Researcher: The target is an HTH cro/C1-type domain-containing protein: MTLSIDARALVIESIQDGLAQGTLEIGEAVRRLRVEVTGLHQSQFAKMCKISVRTLVHIEHGEGNQTLKSLNSVFRPFGLKMGVVRIRRDFS

The starting nanobody, numbered sequentially along its chain, is: QLQLVESGGGLVQAGGSMRLSCAASGTVNLDWIGWHRQAPGKQRELVAKIVVEFPSYDDSVKGRFTISRDNTKNTVYLQMNSLKVEDTAVYYCAAFPFDSIRDSYWGQGTQVTVSS

The two are predicted to dock like this:
């Protein structure tokens, strides 16, 4: 089932929030962007991002040493880039 | 501002062919472009789409419909062959860029009527 246009915004906002809070792994975030926003297979998505399929598979599975450049290549089509956030100390 | 204008609809006999056009005006990156249709009393459904350069189709139209894009004319086409009475609907062109999460664009629709 194809995601509605309005539901796309909810997905991207959820991904940004999860990454900022540290509750969502980067590989899962990338997989959700690919599947839920674009609907593309890994080979198609890798072509869009101008990275190899092997690099994308490693990113999605949280494997290997991924460069900032390769991660930004995945996020750039969505108007996103890797950045820093303040560490939130929760002593509850 | 992006505007989408559909054209090419009308009346056609079952088994016939028709080509719809969706002309885009503006300079917005159209990462996702698709055709939806809505028959009376039914929910609007996605029929075909191009994501970046990759077309895909609903099972009900595979092999009969072809979506294509002419970037020199900034136009997306839906070629509909072997039309059935069940294809009767208002057809809408829709698009959005991936980098603007709240911007989505819809045309006003074009009627396709397939008579037996």

Modeller: All structures and binding effects discussed here are computed, not measured.

Researcher: The first mutant is A94I/D99L/D103Q, in the binder's CDR3 loop. Ala94 grazes target Ile5, Asp99 rests against target Phe78, and Asp103 has a backbone hydrogen bond to target Arg8. What happens?

Modeller: Computed binding goes down, so the starting design remains the parent. No reliable pose emerges, and the three changes cannot be judged separately.

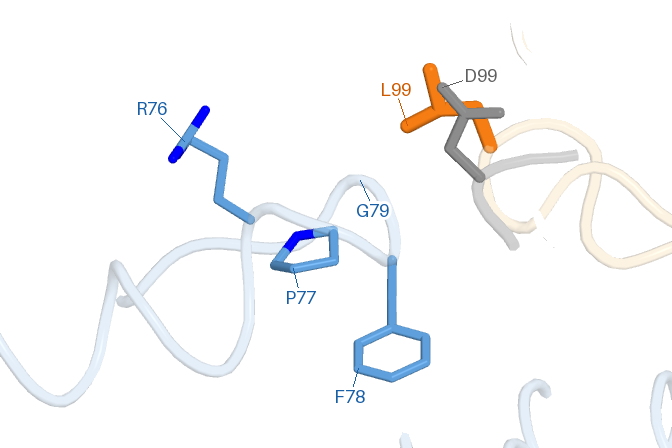
D99L near target Pro77, Phe78 and Gly79, with the old side chain gray, the new one orange and target residues blue. Dashes in these pictures mark polar contacts in a single prediction; the description keeps to bonds found in a majority of the models.

Researcher: What about F98D? Binder Phe98 sits against target Val37, Thr38, Met48 and Phe78.

Modeller: It is predicted to be severely damaging. The mutant has no convincing placement, probably because a charged carboxylate is costly to bury in this largely hydrophobic patch.

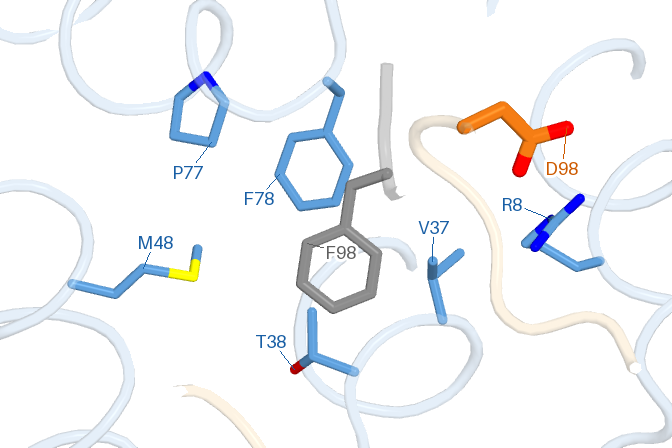
F98D laid onto the parent's pose, among target Val37, Thr38, Met48 and Phe78.

Researcher: F54L/S104K changes CDR2's Phe54, which touches target Leu40 and Gln44, and CDR3's Ser104, which touches target Ile5.

Modeller: Predicted binding is much weaker, with no dependable pose. Losing the aromatic ring could hurt, as could placing a charge beside target Ile5.

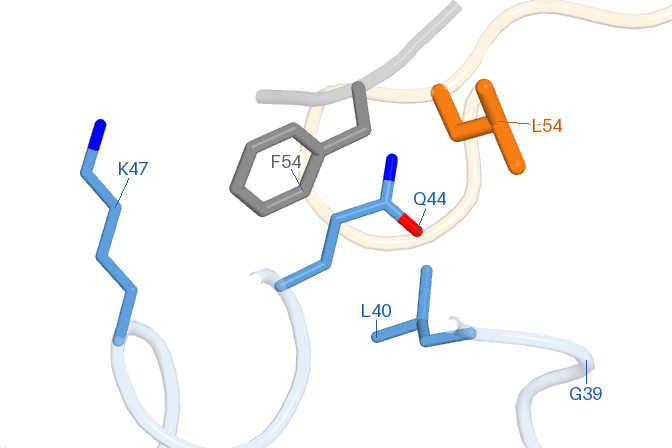
F54L beside target Leu40, Gln44 and Lys47.

Researcher: And I101D? Binder Ile101 contacts target Ile12 and Glu13 and makes a backbone hydrogen bond to target Arg8.

Modeller: It is predicted to be tolerated, without gain, so the parent stays. Asp101 holds no steady contact, and binder Arg102 loses its salt bridge to target Glu13. Binder Asp103 now meets target Asp6 and Ala9, which may compensate.

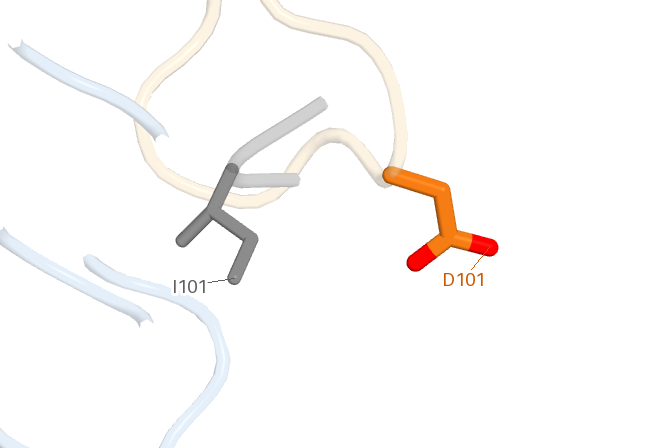
I101D with the parent laid onto the new pose and no target residue close enough to draw.

Researcher: In S100R/R102Y, binder Ser100 starts out just brushing target Arg8, while Arg102 makes that salt bridge.

Modeller: Computed binding is essentially unchanged, and the pair is not kept. Arg100 still only brushes target Arg8. Tyr102 lies against target Ala9 and Glu13 and hydrogen-bonds to the glutamate, suggesting that a neutral polar contact can stand in for the charge pair.

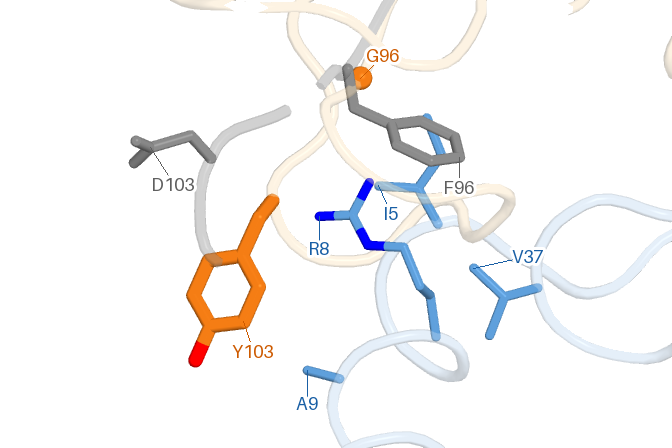
S100R/R102Y with target Arg8, Ala9 and Glu13.

Researcher: How does V51K/F96G/D103Y fare? Binder Val51 contacts target Thr38 and Leu40, Phe96 contacts target Ile5 and Arg8, and Asp103 has its backbone bond to that arginine.

Modeller: The combination is computed to be highly unfavorable. No trustworthy pose results. A lysine charge against target Leu40 is one possible cause, but nothing isolates it.

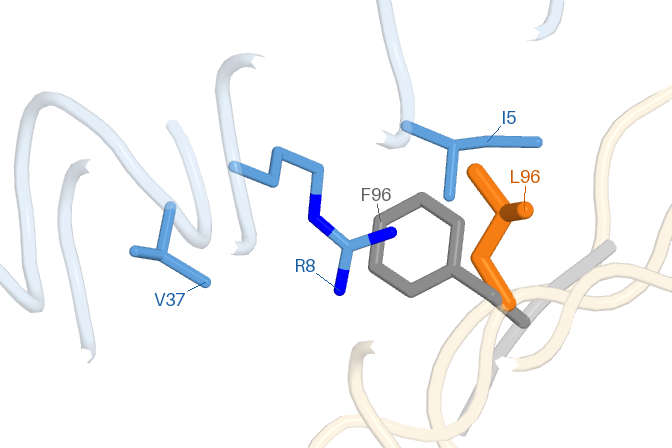
F96G and D103Y laid onto the parent's pose, near target Ile5, Arg8 and Ala9.

Researcher: V51T/F96L revisits the valine beside target Leu40 and the phenylalanine beside target Ile5.

Modeller: Computed binding goes down sharply, and the placement is again uncertain. Threonine is about valine's size but adds a hydroxyl, so position 51 may dislike polarity, though F96L could also be responsible.

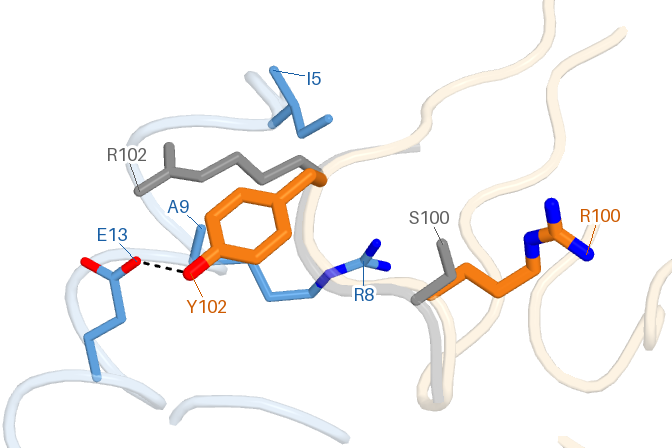
F96L with target Ile5, Arg8 and Val37.

Researcher: Next is K49V/S56Q/S104T. In CDR2, Lys49 skims target Thr2 and Thr38, and Ser56 has no steady partner. Binder Ser104 touches target Ile5.

Modeller: Predicted binding is stronger, and this becomes the parent. Gln56 hydrogen-bonds to the backbone of target Thr38 and Gly39, plausibly because it reaches farther than serine. Thr104 keeps target Ile5 and adds a hydrogen bond to target Asp6, while Val49 makes no stable contact. Binder His36 and Ala94 also settle against target Ile5. The three changes share the credit.

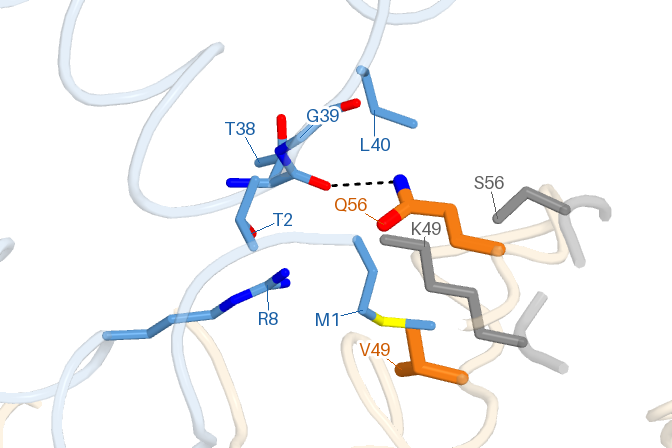
K49V and S56Q near target Thr2, Thr38 and Gly39.

Researcher: On this parent, what does V51T/D58L/F96Y do? Val51 meets target Thr38 and Leu40, Asp58 meets target Met1, and Phe96 spans target Ile5, Arg8, Ala9 and Ile12.

Modeller: It is predicted to be very damaging, leaving no credible pose. Two new hydroxyls at largely nonpolar contacts may be costly, although D58L clouds that reading.

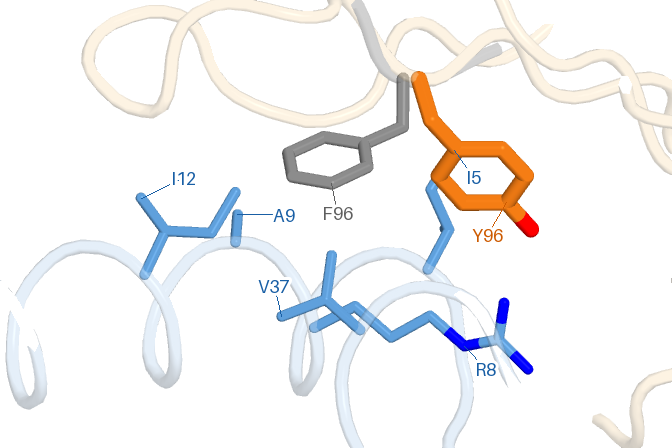
F96Y laid onto the parent's pose, beside target Ile5, Arg8, Ala9 and Ile12.

Researcher: Q56S/F98L changes the glutamine bonded to the target backbone and the ring lying on target Val37, Thr38 and Phe78.

Modeller: Predicted binding is weaker. Ser56 has no lasting contact, and Leu98 retains only target Phe78. From this pair alone, either loss could explain the drop.

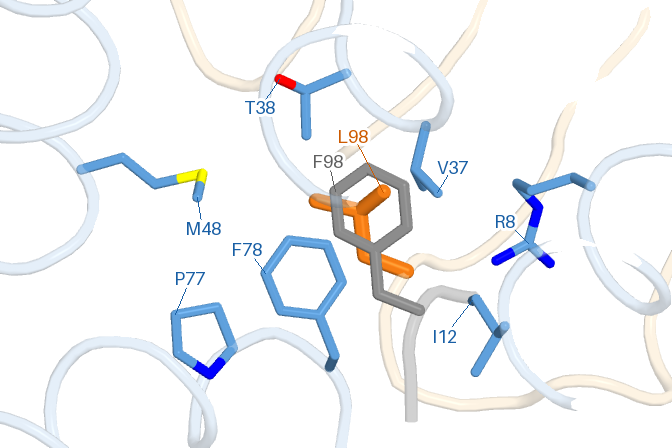
F98L among target Val37, Thr38, Met48 and Phe78.

Researcher: What of D31M, in CDR1? Asp31 scarcely reaches target Pro77.

Modeller: That is computed to be unfavorable. Met31 finds no steady partner. Contacts shift elsewhere, with binder Trp32 gaining target Val37 and binder Gln56 losing its bond to target Gly39, so the effect may be indirect.

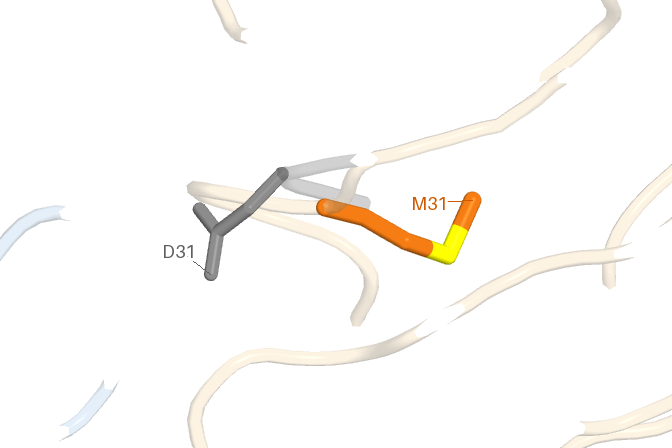
D31M with the parent laid onto the new pose and no target residue near enough to show.

Researcher: Q56W/A95W puts tryptophans in place of Gln56, bonded to target Thr38 and Gly39, and Ala95, which grazes target Ile5.

Modeller: Computed binding goes down steeply, with no clear pose. Tryptophan cannot reproduce glutamine's amide bonding, and either bulky ring might crowd its surroundings.

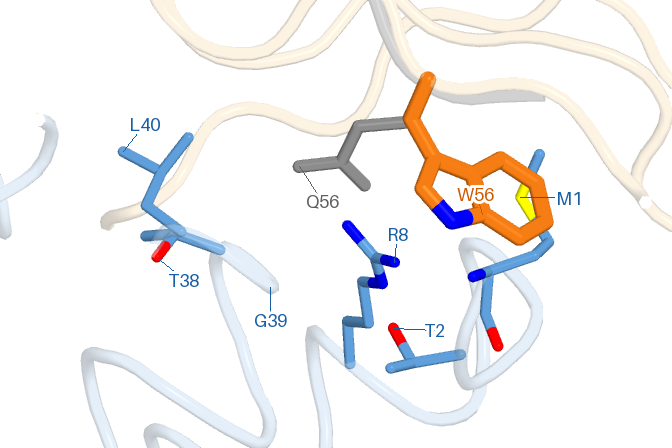
Q56W laid onto the parent's pose, near target Thr2, Thr38 and Gly39.

Researcher: And F98I alone, at the contact with target Val37, Thr38 and Phe78?

Modeller: Predicted binding is far weaker. Ile98 keeps only target Phe78, while binder Trp32 trades target Ile5 for Val37 and Phe78. Hydrophobicity alone seems insufficient here, and isoleucine's branch next to the backbone may fit poorly.

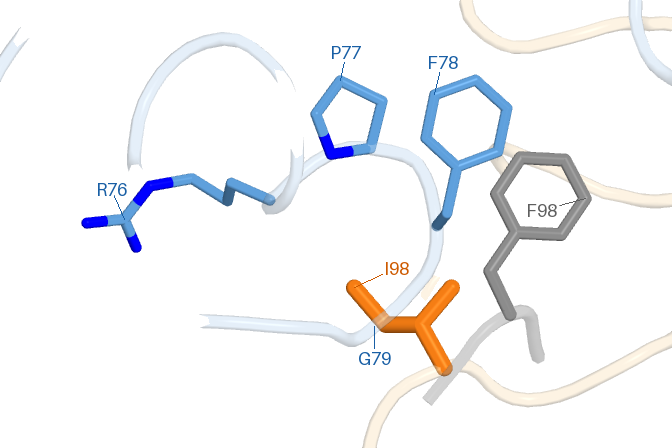
F98I with the parent laid onto the new pose, near target Pro77, Phe78 and Gly79.

Researcher: V51L/T104F enlarges two binder residues. Val51 touches target Thr38 and Leu40, and Thr104 touches target Ile5 and hydrogen-bonds to target Asp6.

Modeller: The pair is predicted to be strongly damaging, and no reliable complex forms. Leucine may not fit the valine's space, and phenylalanine lacks threonine's hydrogen-bonding hydroxyl.

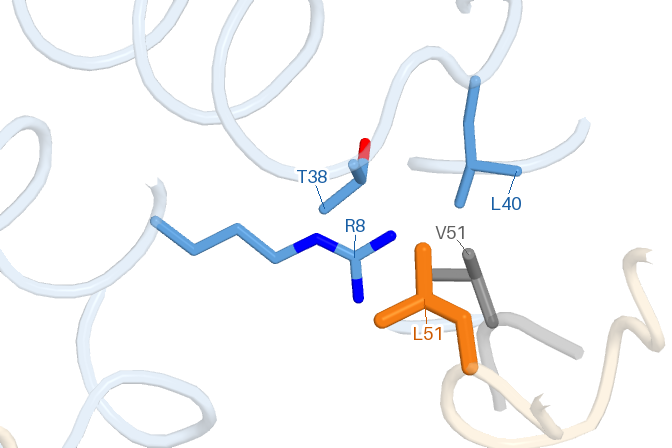
V51L beside target Arg8, Thr38 and Leu40.

Researcher: How about W32P/A95D? Trp32, in CDR1, leans on target Ile5 and Arg8, while Ala95 hardly touches that isoleucine.

Modeller: Computed binding goes down. Neither new residue holds a target contact, and binder Gln56 loses its bond to target Gly39. The missing indole surface or proline's backbone constraint could matter, as could the added charge.

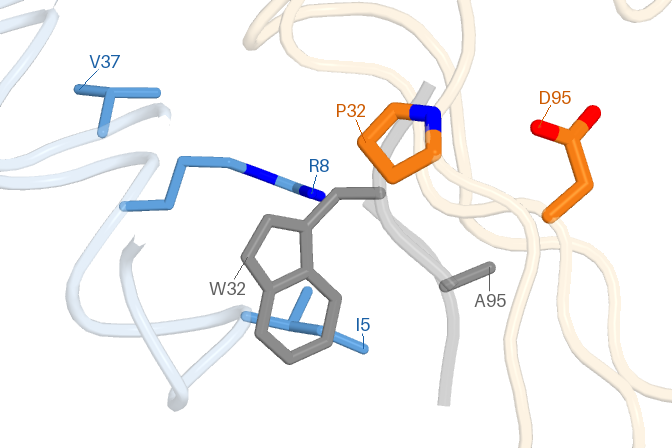
W32P/A95D with target Ile5, Arg8 and Val37.

Researcher: What does F98L do by itself, replacing the ring on target Val37, Thr38 and Phe78?

Modeller: It is predicted to be tolerated, about level with the parent, which keeps Phe98. Leu98 touches only target Phe78, as isoleucine does, so those contacts don't explain their difference. Binder Gln56 swaps its backbone partner, target Gly39, for target Thr2. Since adding Q56S weakens predicted binding, the glutamine appears to matter, at least alongside Leu98.

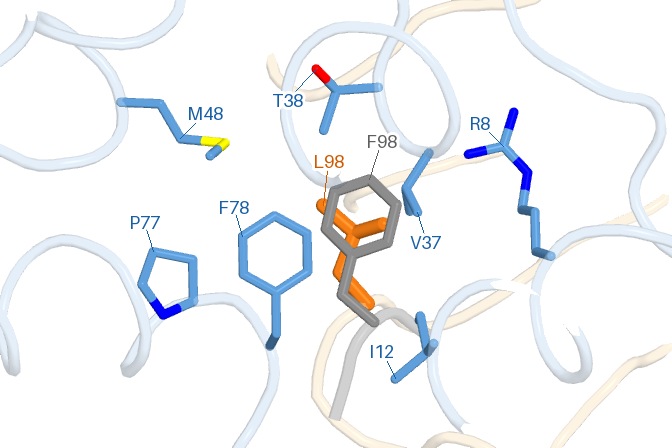
F98L near target Val37, Thr38, Pro77 and Phe78.

Researcher: D58E/P97Y changes Asp58 in CDR2, which touches target Met1, and Pro97 in CDR3, which has no steady contact.

Modeller: This is predicted to be advantageous and becomes the parent. Neither new residue steadily touches the target, but binder Phe98 regains target Met48 and binder Ile101 regains its backbone bond to target Arg8. Binder Phe96 loses target Ala9 and Ile12. Removing proline may let CDR3 resettle, though Glu58 could contribute.

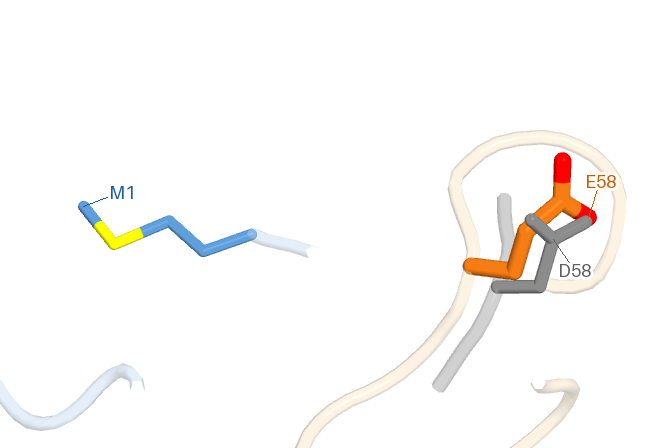
D58E beside target Met1.

Researcher: Now F96G alone. In this parent, Phe96 lies against target Ile5 and Arg8.

Modeller: Computed binding goes up, and the change is carried forward. Gly96 has no stable contact, but binder Tyr97 takes over from Ile101 in making a backbone hydrogen bond to target Arg8. Binder Trp32 gains target Leu3, and binder Phe98 gains target Pro77. Glycine probably gives the loop room to rearrange. The drop with V51K/F96G/D103Y may therefore reflect its other changes or its different parent.

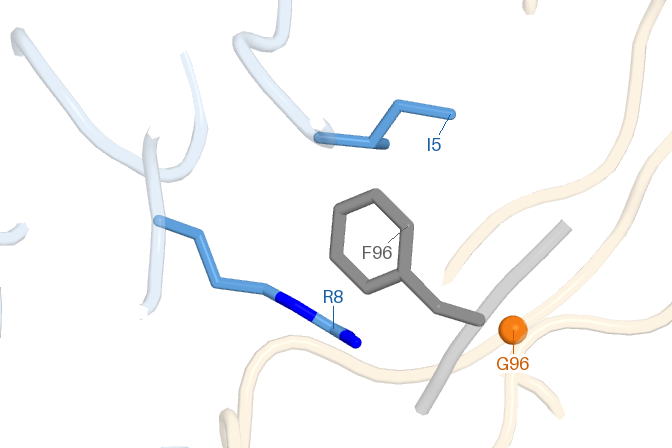
F96G with target Ile5 and Arg8.

Researcher: And V52Y/F54Y/F98T? Val52 touches target Met48, Phe54 touches target Leu40 and Gln44, and Phe98 nestles among target Leu3, Val37, Thr38, Met48, Pro77 and Phe78.

Modeller: It is computed to be very unfavorable, without a dependable pose. Small, polar, branched threonine probably suits that hydrophobic patch poorly, but the tyrosines may add to the cost.

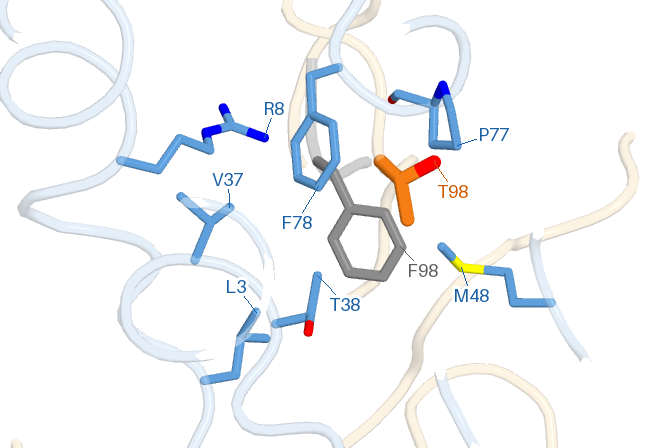
F98T laid onto the parent's pose, among target Leu3, Val37, Met48 and Phe78.

Researcher: Which design comes out best overall?

Modeller: The one carrying K49V/S56Q/D58E/F96G/P97Y/S104T, whose predicted binding is far stronger than the starting design's: QLQLVESGGGLVQAGGSMRLSCAASGTVNLDWIGWHRQAPGKQRELVAVIVVEFPQYEDSVKGRFTISRDNTKNTVYLQMNSLKVEDTAVYYCAAGYFDSIRDTYWGQGTQVTVSS

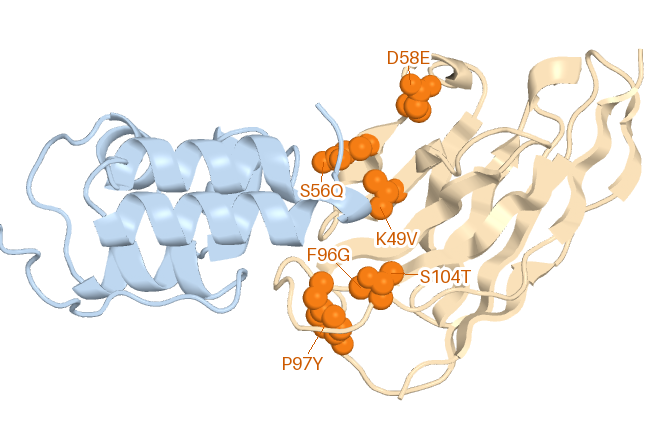
The final complex, with the target pale blue, the binder pale orange and side chains that differ from the start as orange spheres.

Researcher: So what does this target want from a binder?

Modeller: The predictions favor phenylalanine at binder position 98, filling the hydrophobic patch around target Val37, Met48 and Phe78, with leucine tolerated in an earlier parent. They also favor glutamine at 56, which in the confidently modelled final interface hydrogen-bonds to the backbone of target Leu3, Thr38 and Gly39.

Around these, nonpolar side chains meet nonpolar partners: binder Val51 and Phe54 cover target Leu40, binder Val52 meets target Met48, and binder Trp32 and Trp106 cover target Ile5. Binder Glu53 pairs with target Lys47. In CDR3, glycine at 96 is favored beside Tyr97, with target Arg8 held by backbone bonds from binder Tyr97, Asp99 and Arg102 and a hydrogen bond from Thr104. The side chains at 101 and 102 look more forgiving.

The predictions argue against aspartate or isoleucine at binder position 98 and methionine at 31. They also discourage replacing binder Val51, Phe54 or Gln56, although those replacements only appear alongside other changes.